Scientist: The target is a toxin from Nostocales: MSRRCELTELADQDIFEVSVYVAQNLGVAAAQRFIDTINEKFQLLANSPGLGRSRLDLAPELRSFPVGKYIIFYRPISEGILVVRVLHGARDITSIFEAEQDS

The starting nanobody, numbered sequentially like the target, is: EVQLVESGGGLVQPGGSLRLSCAASGRTSGVYLMGWFRQAPGQEREFVALIIWAVDVADYSDSAKGRFTISRDNAKNTVYLQMNSLKPEDTGVYFCAARSYYDNRFSYWGQGTQVTVSS

Predicted complex (target, then binder):
């Protein structure tokens, strides 16, 4: 019974951008550790989708889970999770989700 | 699947230079990190140099710093390792490796190319 972790295109882009930012500012080893950590949390959440905090204030069925300075935004699905975004916690999260709704 | 093909290995005298190439093909989307590892007989594989694919941010082992330079040509999906001032202890099989941000480890490896530094 494998639990799945799927990523939206925007989540893929988020992770790529974060890895570049971390590498440029903290070095290659730090980028590797970030990727290791985020993948471990993706699997944890896929196995236990209710661990994150409900974010109905942002979108239906949305949940969030912090990882260091970043926040994983995801939705539970029948076989695991769908990762919607991975965003720095200092960003204006509400405006980001409002802009996606207008798109 | 990502396929990695190394070239440029060979026999060289101490103090000499070699340039290794690693051509990547297949589904390279998601690859964020590429680099070089080496293994001498009876030893564990060791890190030599890594580069972030999207930008020119590199990291080197202590033994490589100052002598080796990793670079990339994204148009050719190729990573290079320029090795200067080679020493006998640099002898080994050099493997190209790639890692996607979906993986917790380097999942893609080339077949290796032999580098021999000997008088």
């Amino acid at each position: 019974m494998s639990r799945r972790c799927e990523l939206t295109e925007l989540a893929d882009q988020d992770i790529f951008e974060v890895s570049v930012y971390v590498a440029q500012n903290l070095g290659v080893a730090a980028a590797q550790r970030f990727i290791d950590t985020i993948n471990e949390k993706f699997q944890l959440l896929a196995n236990s989708p209710g661990l994150g905090r409900s974010r109905l204030d942002l979108a239906p069925e949305l949940r969030s889970f912090p990882v260091g300075k970043y926040i994983i935004f995801y939705r539970p699905i029948s076989e695991g999770i769908l990762v919607v975004r991975v965003l720095h916690g200092a960003r204006d999260i509400t405006s980001i989700f409002e802009a996606e709704q207008d798109s | 699947e990502v396929q990695l093909v190394e070239s440029g290995g060979g026999l060289v005298q101490p103090g000499g230079s070699l340039r290794l190439s690693c051509a990547a093909s297949g589904r390279t989307s998601g690859v964020y990190l590429m680099g070089w590892f080496r293994q001498a007989p009876g030893q564990e594989r060791e890190f030599v140099a890594l580069i972030i694919w999207a930008v020119d941010v590199a990291d080197y082992s202590d033994s490589a710093k100052g002598r080796f330079t990793i670079s990339r040509d994204n148009a050719k999906n190729t990573v290079y390792l320029q090795m200067n001032s080679l020493k006998p202890e640099d002898t080994g099989v050099y493997f190209c490796a790639a890692r996607s941000y979906y993986d917790n480890r380097f999942s893609y490896w080339g077949q290796g190319t032999q580098v021999t530094v000997s008088s």

Colleague: Every structure and binding outcome here is computed, not measured.

Scientist: What happens with V55→N, R99→L, Y101→T and Y102→N together?

Colleague: V55 touches target V20 and Q24, and R99 forms a salt bridge with target D36. Both tyrosines hydrogen-bond to target D12, and Y101 also contacts target I15, F16, I35 and N39. Predicted affinity is lower, with no reliable pose. Losing a charge pair and two rings could explain it, but the effects can't be separated.

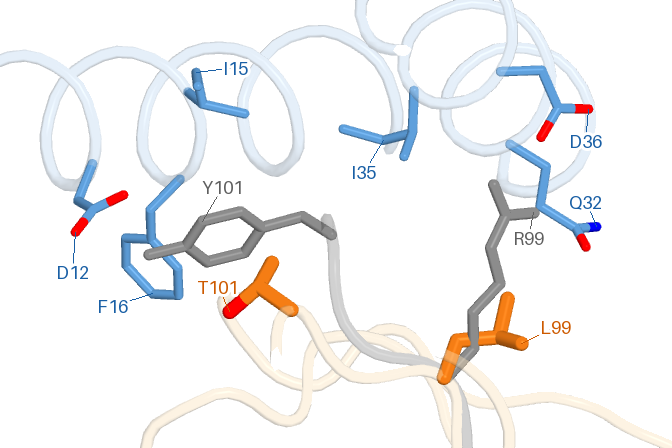
Y101→T and R99→L, overlaid on the earlier pose near target D12, F16 and D36, with old side chains gray, new ones orange and target residues blue. Only one of the repeated predictions is pictured each time, with dashes for its possible hydrogen bonds; the discussion ignores those that don't recur across predictions.

Scientist: Back on the starting design, what about D56→G?

Colleague: D56, in CDR2, has no stable contact with the toxin. Predicted affinity drops, and the binder's placement becomes uncertain. Contacts don't explain this, though glycine might loosen the loop.

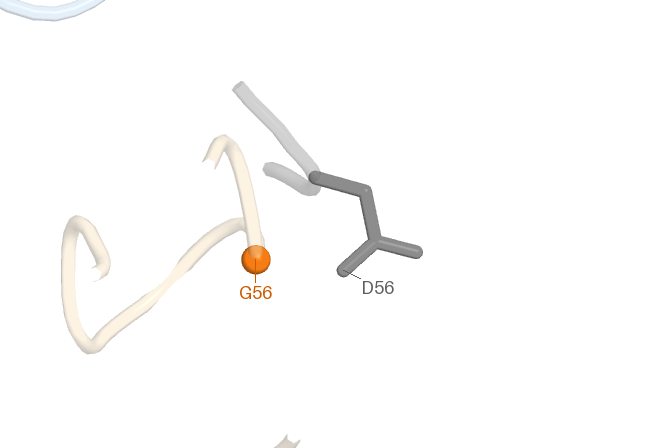
D56→G, with no target residue near enough to draw.

Scientist: And Y32→Q, L33→K, I52→V and Y101→V?

Colleague: Y32 rests on target I35, L33 on target V28 and Q32, I52 on target A23 and V28, and Y101 on the patch around target I15. The combination has lower predicted affinity and no dependable pose. Smaller or more polar replacements probably cover this largely hydrophobic surface less well.

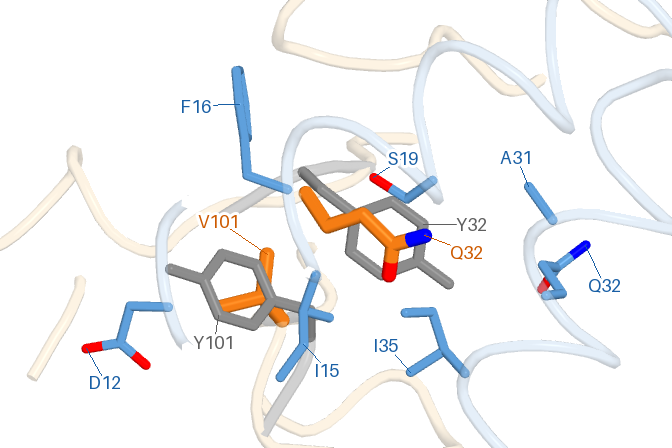
Y101→V and Y32→Q, overlaid on the earlier pose near target I15, F16 and I35.

Scientist: What does R99→K do alone?

Colleague: R99 is the CDR3 residue paired with target D36. With lysine, predicted affinity is much higher, making this the best design so far. K99 keeps the salt bridge and adds a hydrogen bond to target Q32. Y32 gains target S19 and N104 gains target D36, while Y101 leaves target I35. The slimmer side chain may deliver the same charge with a better fit.

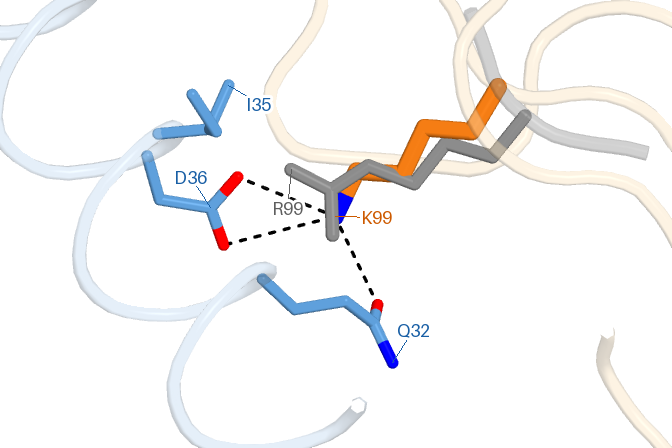
R99→K beside target Q32, I35 and D36.

Scientist: Building on K99, how about Y102→F?

Colleague: Y102 hydrogen-bonds to target D12. Predicted affinity is essentially unchanged, so tyrosine stays. F102 makes a backbone hydrogen bond to target N39, and Y101 now bonds to target D12, which may compensate for the missing hydroxyl.

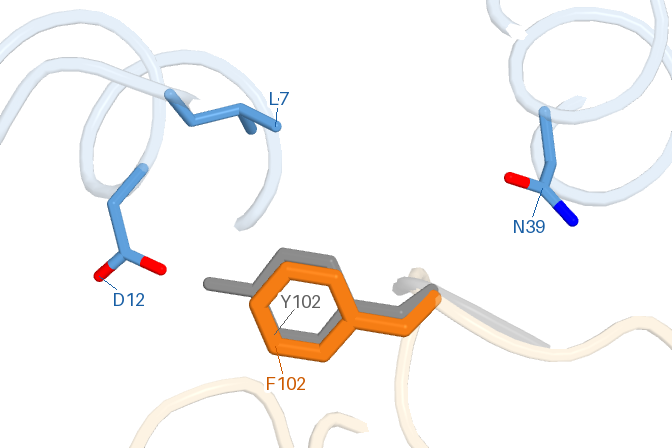
Y102→F near target L7, D12 and N39.

Scientist: What if L50→Y, A54→G, D59→S and Y102→L come together?

Colleague: L50 and D59 lie against target V28, A54 meets target F16, and Y102 bonds to target D12. This set gives much lower predicted affinity, and no trustworthy pose emerges. Tyrosine might crowd target V28, while glycine removes a packing methyl, but neither is tested alone.

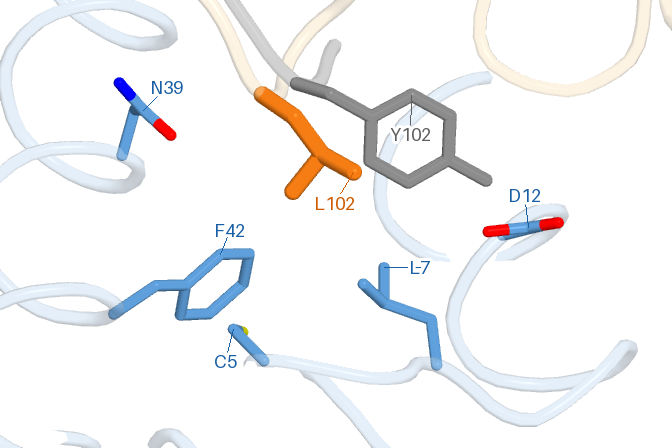
Y102→L near target L7, D12 and F42.

Scientist: And Y32→N by itself?

Colleague: This CDR1 tyrosine spans target S19 and I35. Predicted affinity falls sharply, and the complex has no clear arrangement. Asparagine is probably too short and polar to replace a ring lying across both residues.

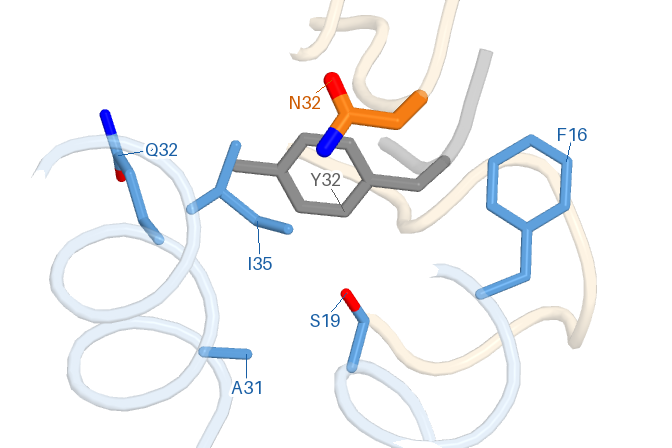
Y32→N near target F16, S19 and I35.

Scientist: How does D103→V fare?

Colleague: D103 only grazes target D36 and N39. Predicted affinity is lower with valine. Its contact is just as faint, and neighboring Y101 and N104 even gain hydrogen bonds, so contacts don't account for the loss. A mostly exposed position may prefer a polar residue.

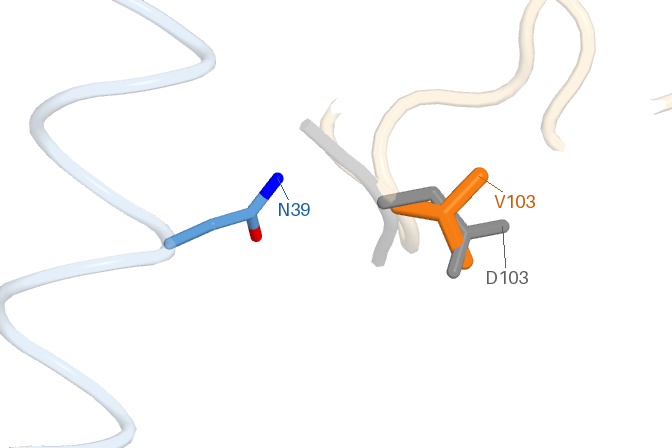
D103→V beside target N39.

Scientist: What about A58→V, K99→N, Y102→N and N104→H?

Colleague: A58 brushes target V28, K99 bonds to target Q32 and D36, Y102 bonds to target D12, and N104 contacts target D36 and N39. The result is far lower predicted affinity, without a credible pose. Removing the positive charge facing target D36 plausibly contributes.

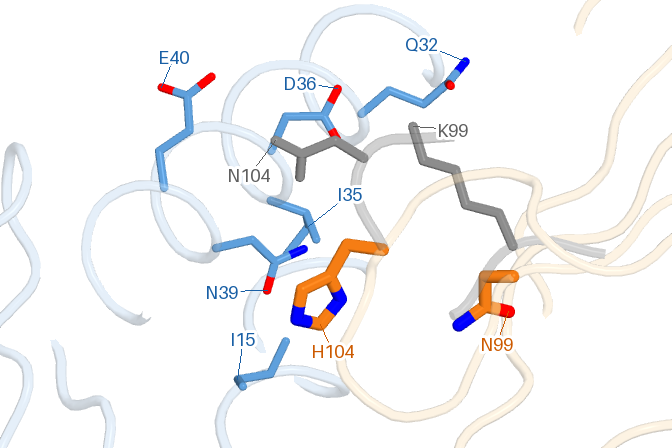
N104→H and K99→N, overlaid on the earlier pose near target Q32, D36 and N39.

Scientist: Suppose the mutations are G30→R, I51→T, I52→H and Y102→F?

Colleague: G30 and I51 have no lasting target contacts, I52 sits on target A23 and V28, and Y102 bonds to target D12. Predicted affinity is higher, and all four join K99 in the best design so far.

R30 forms a salt bridge with target D12, while T51 skims target V28. H52 hydrogen-bonds to target S19 and nestles against target F16, V20 and A23. F102 settles onto target L7 and F42, although K99 loses its hydrogen bond to target Q32. Arginine may take over at D12, freeing ring 102 for hydrophobic packing. Y102→F alone was neutral, and no single mutation can claim the gain.

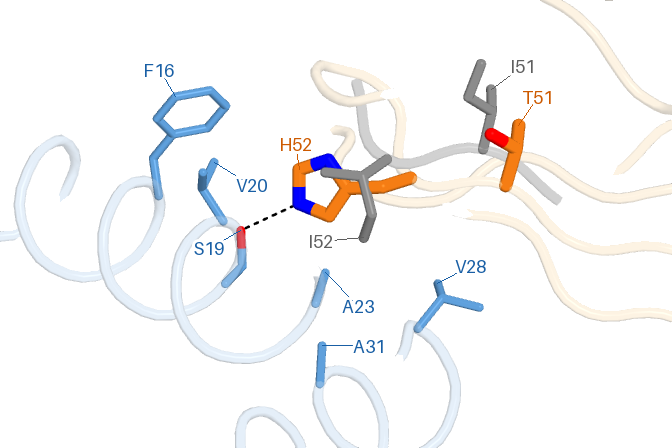
I52→H and I51→T near target F16, S19, V20, A23 and V28.

Scientist: From there, what does Y101→E do?

Colleague: Y101 now leans on target I15, with its backbone bonded to target N39. Glutamate brings much lower predicted affinity. E101 holds no steady contact, and several other binder contacts shift. A negative charge likely suits neither hydrophobic I15 nor the target's nearby acidic D12.

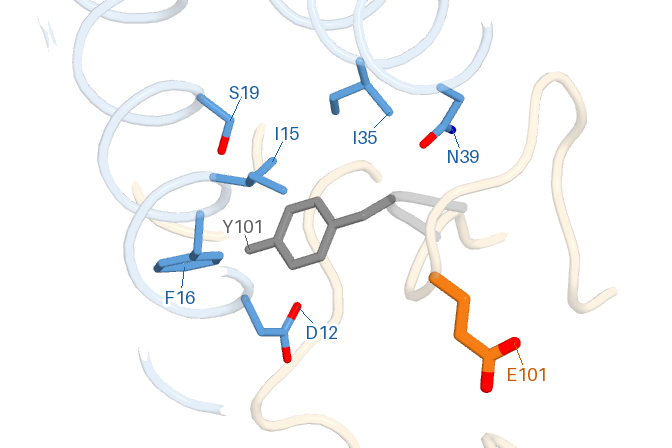
Y101→E near target D12, I15, F16 and N39.

Scientist: And D103→E?

Colleague: D103 still only skirts target D36 and N39. Predicted affinity holds about level, so aspartate stays. Glutamate remains equally peripheral, and K99 regains its hydrogen bond to target Q32 with no evident benefit. This fits the idea that position 103 prefers polarity, with length mattering little.

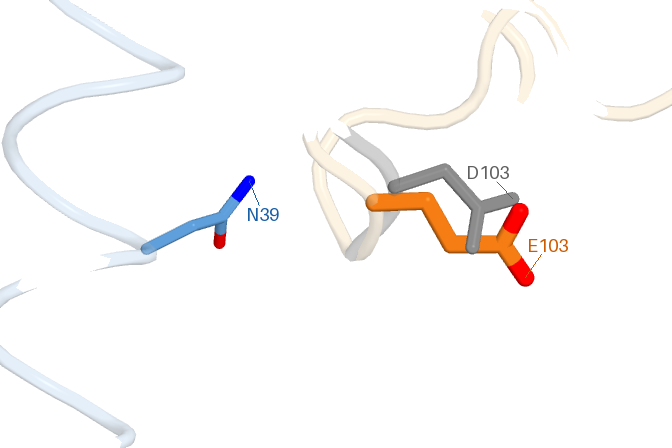
D103→E beside target N39.

Scientist: What comes of H52→F, Y101→F, N104→R and F106→I?

Colleague: H52 bonds to target S19 and packs around it, Y101 contacts target I15 and N39, N104 meets target D36 and N39, and F106 brushes target Q32. Predicted affinity is far lower, and the docking is unresolved. Phenylalanine cannot supply histidine's hydrogen bond, and arginine may be too bulky, but any of the four could be responsible.

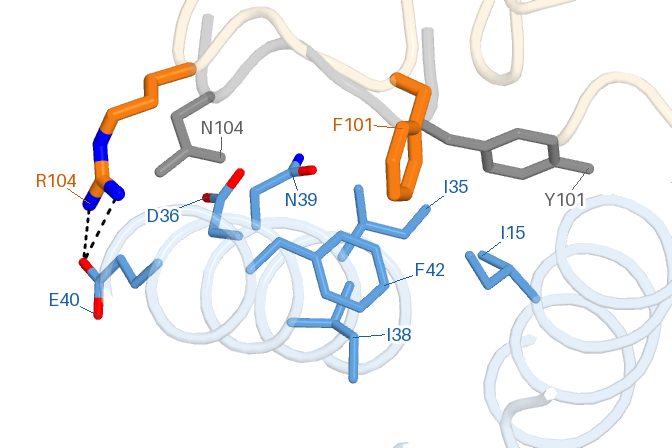
Y101→F and N104→R near target I15, D36 and N39.

Scientist: How about R30→E, L50→M, D59→M and F102→W?

Colleague: R30 pairs with target D12, L50 rests on target V28, D59 grazes target V28 and A29, and F102 covers target L7 and F42. Together they lower predicted affinity greatly, leaving no convincing pose. Reversing the charge opposite target D12 could turn attraction into repulsion, and tryptophan may not fit, though neither effect is isolated.

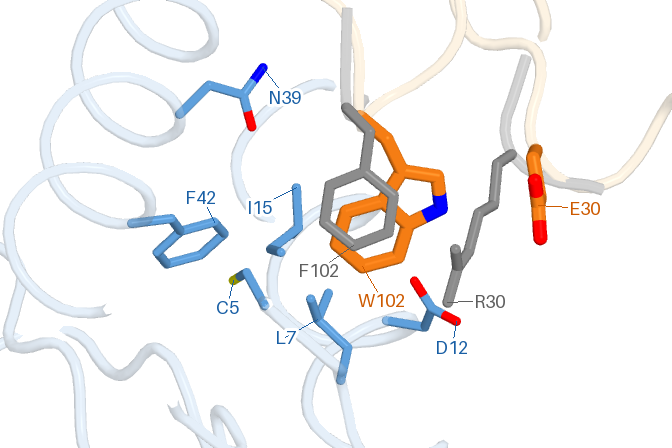
F102→W and R30→E, overlaid on the earlier pose near target L7, D12 and F42.

Scientist: What does K99→N do on its own?

Colleague: K99 lies along target Q32 and pairs with target D36. Predicted affinity goes down. N99 hardly reaches target Q32, the salt bridge disappears, and N104 loses target D36 and N39. Asparagine seems to lack both the reach and the charge needed here.

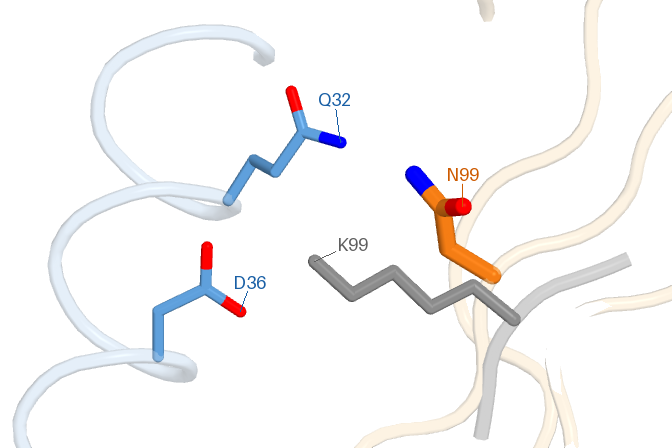
K99→N beside target Q32 and D36.

Scientist: And F106→A?

Colleague: F106, in CDR3, has only a glancing contact with target Q32. Alanine gives higher predicted affinity and is carried into the best design so far. A106 makes no stable contact itself. L33 gains target V28 and F102 gains target C5, while N104 loses target D36 and N39. Those shifts also accompany K99→N, so they can't alone explain the improvement. Removing bulk may let the loop settle while keeping its salt bridge.

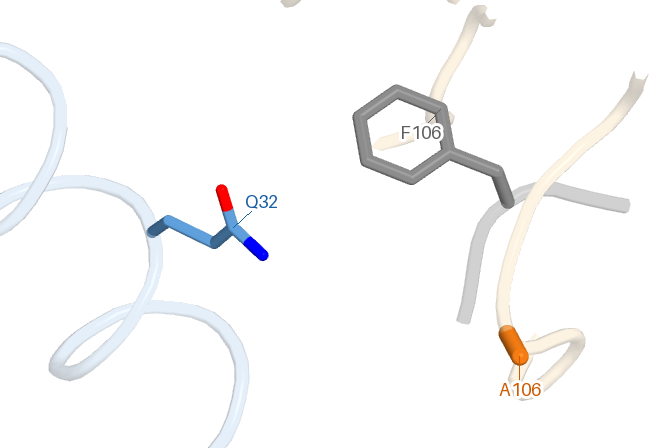
F106→A near target Q32.

Scientist: With A106 in place, what about K99→P?

Colleague: K99 still contacts target Q32 and pairs with target D36. With proline, predicted affinity is much lower. P99 touches target Q32 but forms no salt bridge, and Y32, L33 and Y101 each lose a contact despite some gains elsewhere. Proline probably adds backbone strain to the cost of the lost charge.

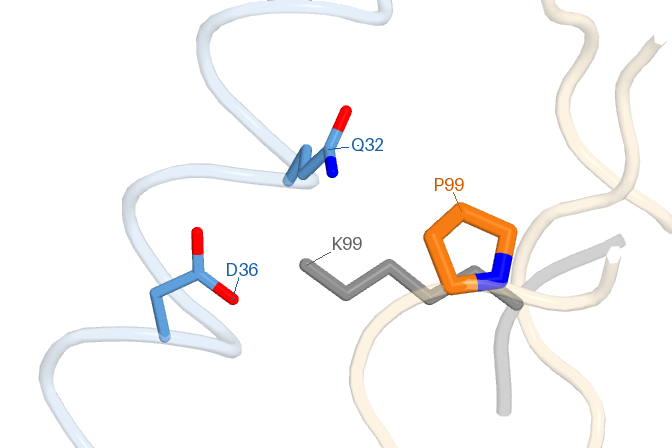
K99→P beside target Q32 and D36.

Scientist: Which design is best overall?

Colleague: The one carrying G30→R, I51→T, I52→H, R99→K, Y102→F and F106→A. Its predicted affinity is much higher than the starting design's, and its interface is confidently modelled.

Its sequence is: EVQLVESGGGLVQPGGSLRLSCAASGRTSRVYLMGWFRQAPGQEREFVALTHWAVDVADYSDSAKGRFTISRDNAKNTVYLQMNSLKPEDTGVYFCAAKSYFDNRASYWGQGTQVTVSS

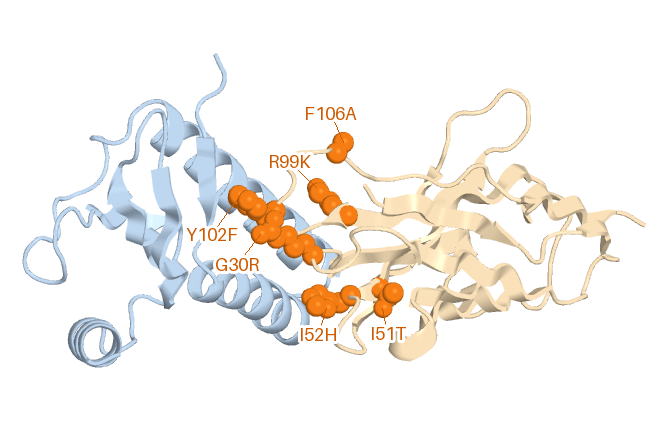
The final complex, with the target pale blue, the binder pale orange and side chains that differ from the start as orange spheres.

Scientist: So what does this target want from a binder?

Colleague: The predictions favor hydrophobic packing on its helices, supported by positive charges facing its aspartates. Single mutations make the strongest case for lysine at binder position 99, opposite target D36, and for rings at 32 and 101: Y32 on target S19 and I35, and Y101 on target D12, I15 and F16. Small alanine is preferred to phenylalanine at 106.

Supported only as a group are R30 opposite target D12, T51, H52 bonding to target S19, and F102 on target C5, L7 and F42. The binder's nonpolar L33, L50, A54, V55 and V57 complete the modelled interface, mainly over target F16, A23, Q24 and V28.

The predictions argue against removing the charge at 99 or swapping the rings at 32 and 101 for smaller polar or acidic residues. They also disfavor glycine at 56 and valine at 103, even though those positions hardly touch the toxin.